# Nanobody replacements against bacterial endoribonuclease L-PSP

Target sequence: MMIMRAAPHTKDDTCPACVVAGGFIFLAHHSGGHEKADAVFQARASLKALSRTLQSVDASLNDMVQLTLYLKHRQDFPAVRDVFREFFTDGHYPARMTVFTDFISENCLCMMDGTAVVASSPDAQ

Starting nanobody, numbered sequentially rather than by an antibody scheme: QLQLVESGGGLVQAGGSMRLSCAASRNIIDYAVGWHRQAPGKQRELVAKIGEDLTLYADSVKGRFTISRDNTKNTVYLQMNSLKVEDTAVYYCAASDVKIRLKYWGQGTQVTVSS

Here is the predicted structure of the unmutated complex.
């Protein structure tokens, strides 16, 4: 079984951005936008970061089958939930768990990880 | 219509180094580009890939191979160090754009590592 490992995407060099194995793409934690204390802003940054990692493995957010949403504050959930409509095609939402937790970084309000399937790309003629 | 041309292959002794180049016929900044290899009797396997921000490596080459890109020359490189006999294969460059879901291949360059 072939395993492909991405370079780390944070200062933690023990955590690759993703690992590809067995027809699946296992995504590490992704976050961003910590300059602003706004969970919606950070959710958009997190999804953009996931999209950039997925692009490197020939996949898109619509190829995700599982996503875990991590939030610091319960009151942010309805607004952050609505952000998913901006990034996923209707009918293509991944299975999702939402977890409320503290983060290592004090400025982090939102974080995501998940799993995608490897997408097939036909050869150009 | 993207054309890819590999160069830099040849014969090298085990422990040696070699650099492969993949020249594209046009701008590839929006493409993820990878190197695949196929040894005789084996299936083609991805060994390294580079997207916008991220590089990926198969475990068998990590620490020995380095993928890089020069967007001003529309070229992607594979630096191969500490070469082993099992690295012997035809190496193919491939480029893909996830938006259009098409993959373009070069014709390949032979790498032979002698003991």
């Amino acid at each position: 079984m072939m395993i492909m490992r991405a370079a780390p995407h944070t200062k933690d060099d023990t955590c690759p951005a993703c690992v590809v194995a067995g027809g699946f793409i296992f995504l590490a934690h992704h976050s961003g936008g910590h300059e602003k204390a706004d969970a919606v802003f950070q959710a958009r940054a997190s999804l953009k970061a996931l999209s950039r990692t997925l692009q490197s493995v020939d996949a898109s957010l619509n190829d995700m089958v599982q996503l875990t949403l991590y939030l610091k504050h319960r009151q942010d959930f309805p607004a952050v939930r609505d952000v998913f409509r901006e990034f996923f095609t209707d009918g293509h939402y991944p299975a999702r768990m939402t977890v409320f937790t503290d983060f290592i970084s004090e400025n982090c309000l939102c974080m995501m990880d998940g799993t995608a399937v490897v997408a097939s790309s036909p050869d150009a003629q | 219509q993207l054309q890819l041309v590999e160069s830099g292959g040849g014969l090298v002794q085990a422990g040696g180094s070699m650099r492969l180049s993949c020249a594209a016929s046009r701008n590839i900044i929006d493409y993820a580009v990878g190197w695949h290899r196929q040894a005789p009797g084996k299936q083609r396997e991805l060994v390294a890939k580079i997207g916008e921000d991220l590089t990926l490596y198969a475990d068998s080459v990590k620490g020995r191979f380095t993928i890089s890109r020069d967007n001003t020359k529309n070229t992607v490189y594979l630096q191969m160090n500490s070469l082993k006999v099992e690295d012997t294969a035809v190496y193919y460059c491939a480029a893909s754009d996830v938006k259009i879901r098409l993959k373009y291949w070069g014709q390949g360059t032979q790498v032979t590592v002698s003991s």

All structures and binding changes here are computational predictions, not observations.

## Leucine 54 to asparagine

Q: The binder's Leu54, in CDR2, rests against target Ala6, Ala7, Ala17, Thr53 and Ser56. What happens to binding with asparagine here?

A: Predicted binding gets much weaker. No reliable bound arrangement emerges, probably because a polar amide suits this largely nonpolar patch poorly.

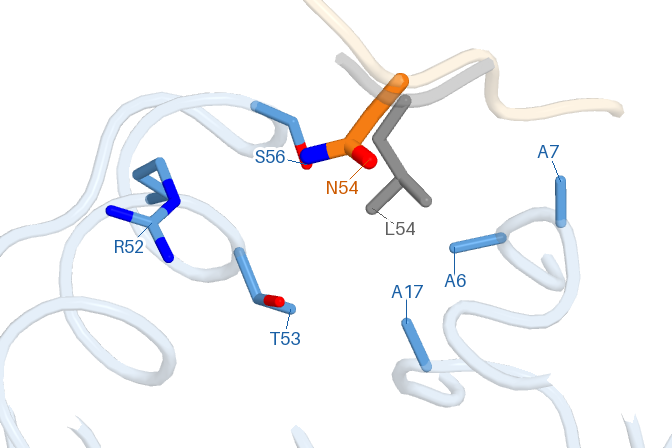
Leucine 54 (gray) to asparagine (orange), with target residues including Ala6, Ala17 and Thr53 in blue. Here and below, any dashes link polar atoms that lie close in one sampled model; the text goes by what most predictions agree on, which may be fewer bonds.

## Lysine 103 to arginine

Q: In CDR3, Lys103 forms backbone hydrogen bonds with target Pro122 and Ala124. Which binds more strongly, the arginine mutant or the starting design?

A: The mutant is predicted to be stronger and is carried forward. Arginine keeps those bonds and adds a salt bridge to target Asp123, the likely source of the gain.

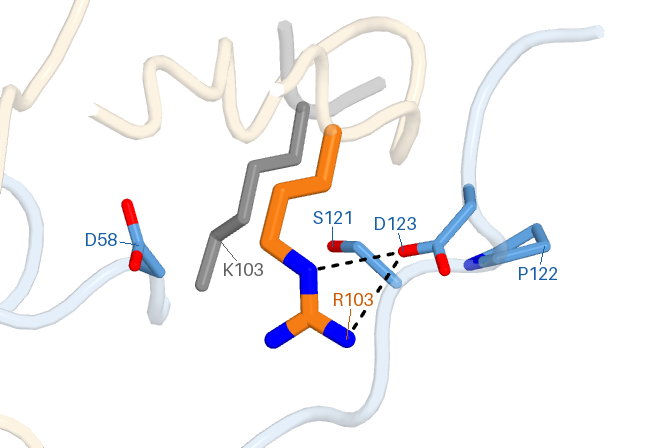
Lysine 103 to arginine, with target Pro122 and Asp123.

## Glutamate 52 to asparagine

Q: Glu52 in CDR2 grazes target Arg52, Gln55 and Ser56. True or false: the asparagine mutant binds less tightly than the best design so far.

A: False; computed binding is roughly equal, and glutamate stays. Asparagine still brushes target Arg52 and Ser56, and such marginal contacts probably contribute little.

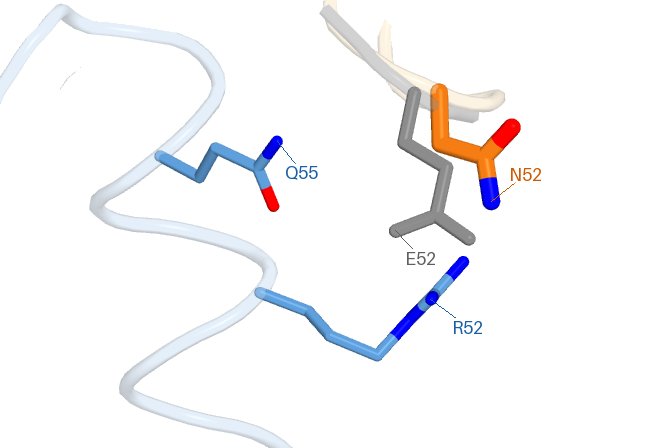
Glutamate 52 to asparagine, with target Arg52 and Gln55.

## Alanine 32 to threonine

Q: Ala32 in CDR1 just reaches target Gln55, Ser56 and Asp58. Is threonine harmful or helpful to the complex?

A: Helpful, by prediction, and it is kept. Threonine sits against target Ser56 and Asp58 and hydrogen-bonds to the latter, while binder Asp53 gains a salt bridge to target Arg52. These gains apparently outweigh losses that include binder Ser96's bond to target Asp58.

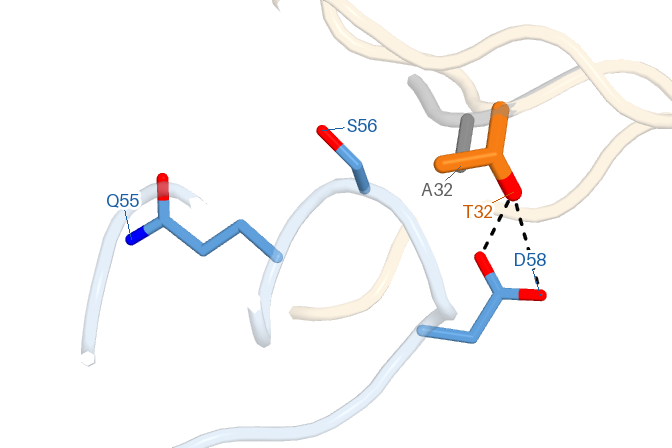
Alanine 32 to threonine, with target Ser56 and Asp58.

## Alanine 58 to leucine

Q: Ala58 in CDR2 lies against target Met2. Does leucine help or hurt?

A: It hurts modelled binding. Leucine finds no partner beyond target Met2, and binder Leu102 loses contact with target Ala124. The local contacts do not explain the decline.

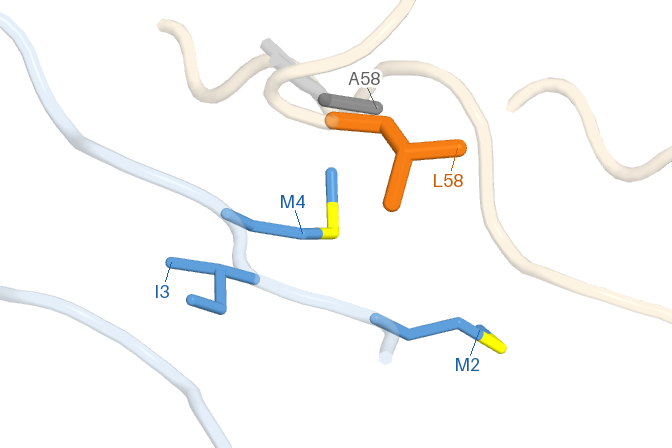
Alanine 58 to leucine, with target Met2, Ile3 and Met4.

## Leucine 102 to glutamine

Q: Leu102 in CDR3 leans on target Pro122 and Ala124. Does glutamine raise binding?

A: It doesn't; predicted binding falls. Glutamine keeps target Ala124 but loses Pro122, whose ring probably prefers a nonpolar neighbor.

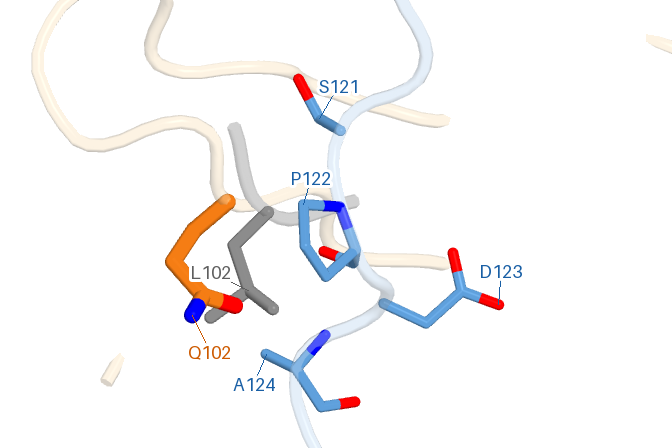
Leucine 102 to glutamine, with target Pro122 and Ala124.

## Arginine 101 to histidine

Q: Arg101 in CDR3 forms a salt bridge with target Asp63. What happens with histidine instead?

A: Computed binding is roughly unchanged, and arginine stays. Histidine loses the bridge and only skims target Ser121 and Pro122, suggesting that this charge pair is dispensable.

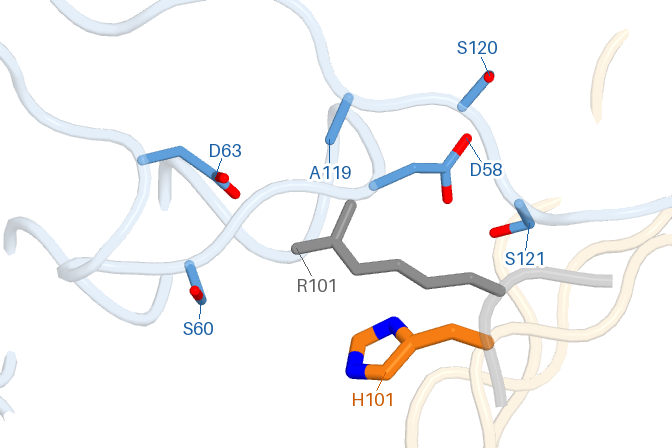
Arginine 101 to histidine, with target Asp63 and Ser121.

## Serine 96 to lysine

Q: Ser96 in CDR3 lightly touches target Asp58 and Ser121. Which binds more strongly, the lysine mutant or the best design so far?

A: The best design so far, according to the model. Lysine nevertheless contacts and hydrogen-bonds to target Ser121 and Asp58, bonding to the latter's backbone. Confining a long, charged side chain may cost more than these bonds return.

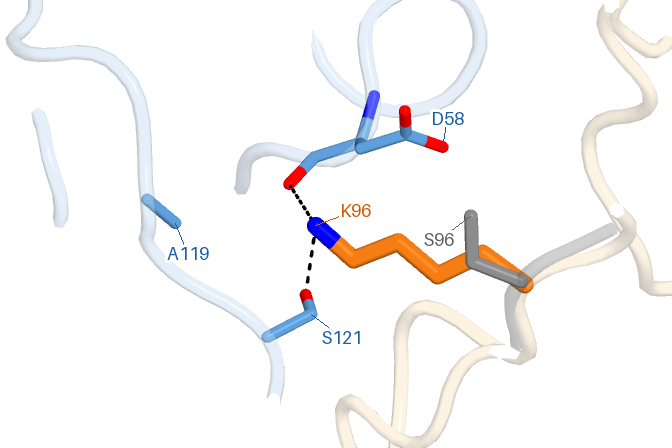
Serine 96 to lysine, with target Asp58 and Ser121.

## Glycine 51 to phenylalanine

Q: Gly51 in CDR2 makes glancing contact with target Ser56. True or false: the phenylalanine mutant binds less tightly than the best design so far.

A: True; it is predicted to bind far less tightly. The model cannot place it with confidence, perhaps because the ring has no room or the loop needs glycine's flexibility.

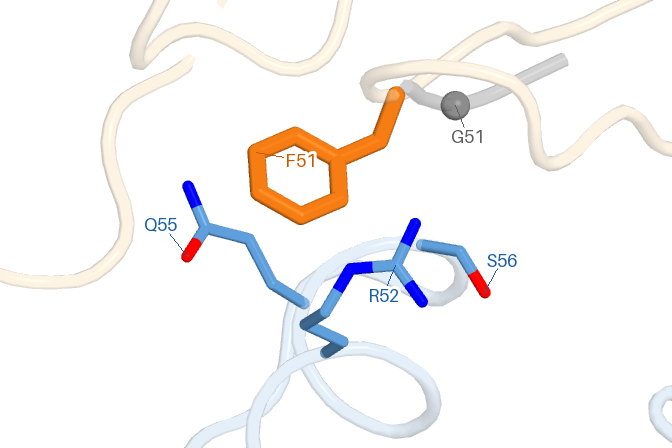
Glycine 51 to phenylalanine, with target Arg52, Gln55 and Ser56.

## Valine 98 to arginine

Q: Val98 in CDR3 rests on target Asp58. Is arginine harmful or helpful?

A: Neither; the prediction is roughly neutral, and valine stays. Arginine lies against target Gln55 instead, while binder Thr32 trades contact with target Ser56 for a hydrogen bond to Gln55's backbone. Gains and losses seem to cancel.

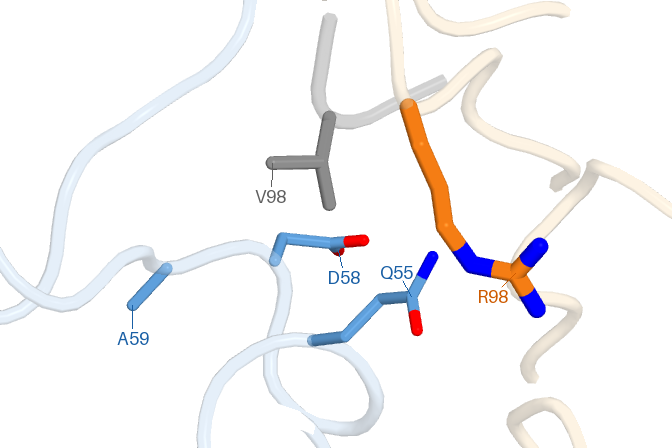
Valine 98 to arginine, with target Gln55 and Asp58.

## Leucine 56 to isoleucine

Q: Leu56 in CDR2 nestles among target Met4, Arg5, Ala6 and Val57. Does isoleucine help or hurt?

A: It hurts predicted binding. Isoleucine keeps these neighbors and adds target Val20, so the trouble may be shape: branching nearer the backbone could fit less comfortably.

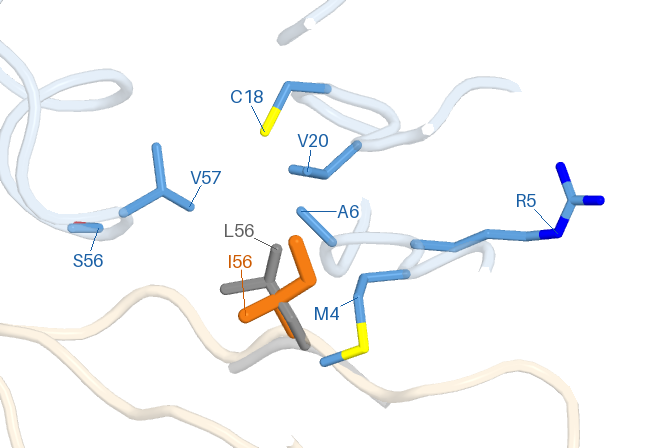
Leucine 56 to isoleucine, with target Met4, Val20 and Val57.

## Leucine 54 to serine

Q: Leu54 in CDR2 now contacts target Ala17, Thr53 and Ser56. Say whether serine raises binding.

A: It doesn't; computed binding drops sharply. As with asparagine, no dependable complex emerges, suggesting that this patch needs nonpolar bulk.

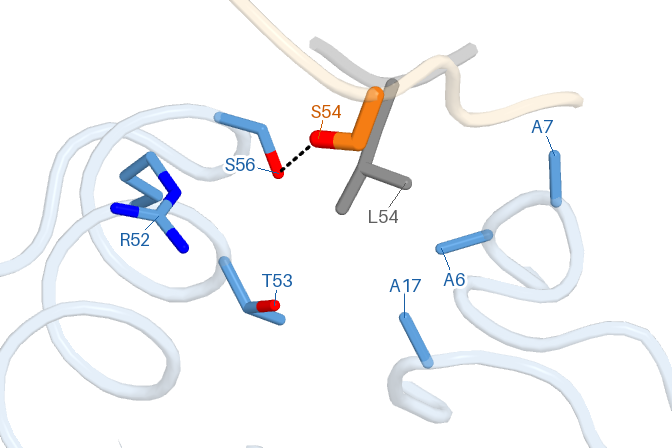
Leucine 54 to serine, with target Ala17, Thr53 and Ser56.

## Arginine 103 to tyrosine

Q: Arg103 in CDR3 has backbone bonds to target Pro122 and Ala124 and a salt bridge to Asp123. What happens with tyrosine?

A: Modelled binding gets much weaker. Tyrosine touches target Ser121 and Pro122 and hydrogen-bonds to Asp58, apparently a poor trade for the lost bridge and backbone bonds.

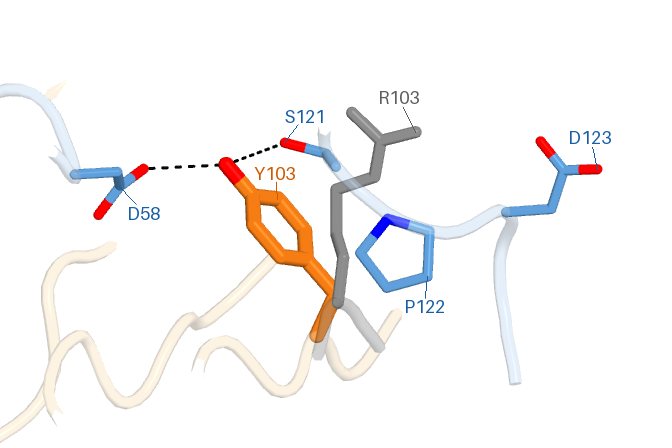
Arginine 103 to tyrosine, with target Asp58, Pro122 and Asp123.

## Arginine 103 to glutamate

Q: The same binder arginine holds the target's tail at Pro122, Asp123 and Ala124. Which binds more strongly, the glutamate mutant or the best design so far?

A: The best design so far, by a wide predicted margin. Glutamate makes no lasting contact, and binder Leu102, Tyr104 and Trp105 also lose interactions with the tail. Repulsion from target Asp123 is a plausible cause.

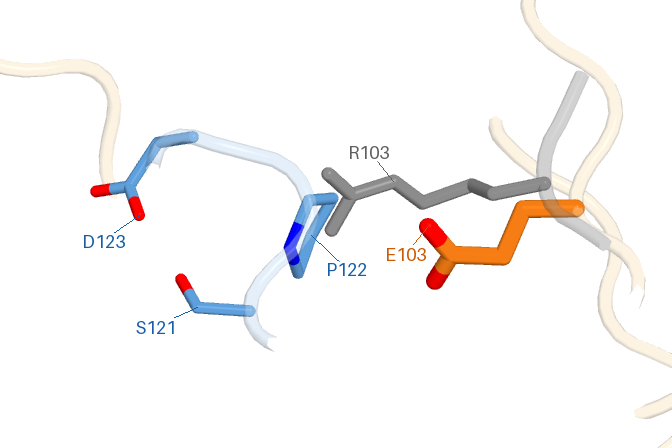
Arginine 103 to glutamate, with target Ser121, Pro122 and Asp123.

## Isoleucine 100 to threonine

Q: Ile100 in CDR3 has no consistent contact with the target. True or false: the threonine mutant binds less tightly than the best design so far.

A: False; it is predicted to bind more tightly and is carried forward. Threonine also lacks a regular partner, but binder Arg101 gains a hydrogen bond to target Ser60, and binder Arg103 now touches target Ser121 and bonds to its backbone. The replacement may act indirectly, through the loop's shape.

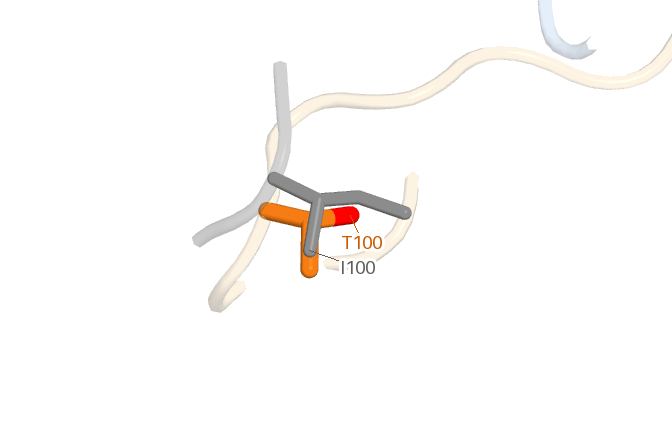
Isoleucine 100 to threonine, with no target residue near enough to show.

## Glycine 51 to lysine

Q: Gly51 in CDR2 only brushes target Ser56. Is lysine harmful or helpful?

A: Very harmful to predicted binding. No trustworthy bound structure results. Since phenylalanine fares similarly, added bulk or lost flexibility is a likelier cause than charge.

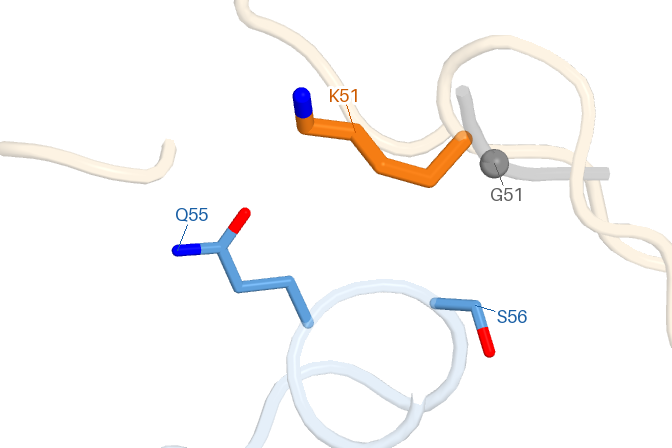
Glycine 51 to lysine, with target Gln55 and Ser56.

## Aspartate 53 to glutamine

Q: Asp53 in CDR2 forms a salt bridge with target Arg52. Does glutamine help or hurt?

A: It hurts computed binding. Glutamine finds no stable partner, and binder Leu54 loses contact with target Ala6. The negative charge probably helps anchor this loop.

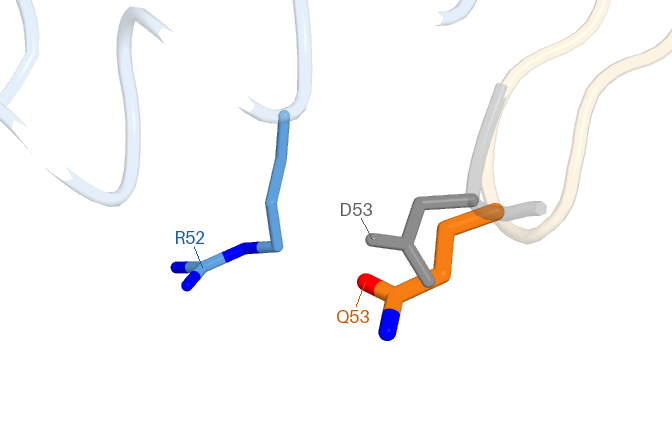
Aspartate 53 to glutamine, with target Arg52.

## What this target wants from a binder

The best design overall combines lysine 103 to arginine, alanine 32 to threonine and isoleucine 100 to threonine. It is predicted to bind far better than the start, with moderate confidence in its modelled interface.

Final sequence: QLQLVESGGGLVQAGGSMRLSCAASRNIIDYTVGWHRQAPGKQRELVAKIGEDLTLYADSVKGRFTISRDNTKNTVYLQMNSLKVEDTAVYYCAASDVKTRLRYWGQGTQVTVSS

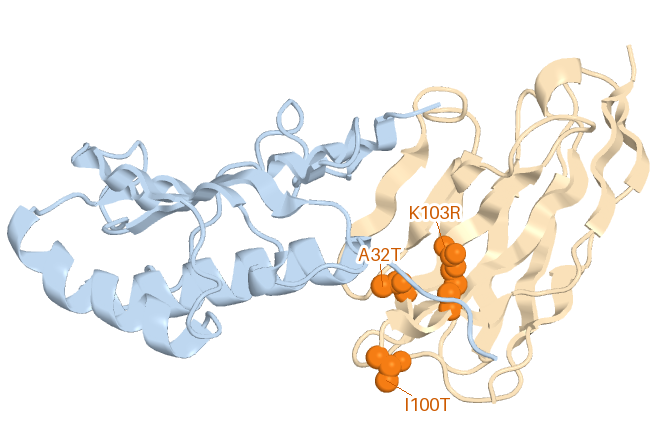
The final complex, with the target pale blue, the binder pale orange and the replaced side chains as orange spheres.

In CDR2, the predictions favor leucine at binder positions 54 and 56 for nonpolar packing, a negative charge at 53 facing target Arg52, and glycine at 51. Alongside them, binder Thr55 and Tyr57 pair with the target's backbone. In CDR1, they favor threonine at 32, hydrogen-bonded to target Asp58.

In CDR3, they favor arginine at 103 to grip the target's tail around Asp123, nonpolar leucine at 102, and threonine over isoleucine at 100, even without direct contact. Binder positions 52, 98 and 101 each tolerate the replacement tried.

The binder changes to avoid, by these predictions, are polar residues at 54 or 102, bulk at 51 or 58, isoleucine at 56, lysine at 96, loss of charge at 53, and tyrosine or glutamate at 103.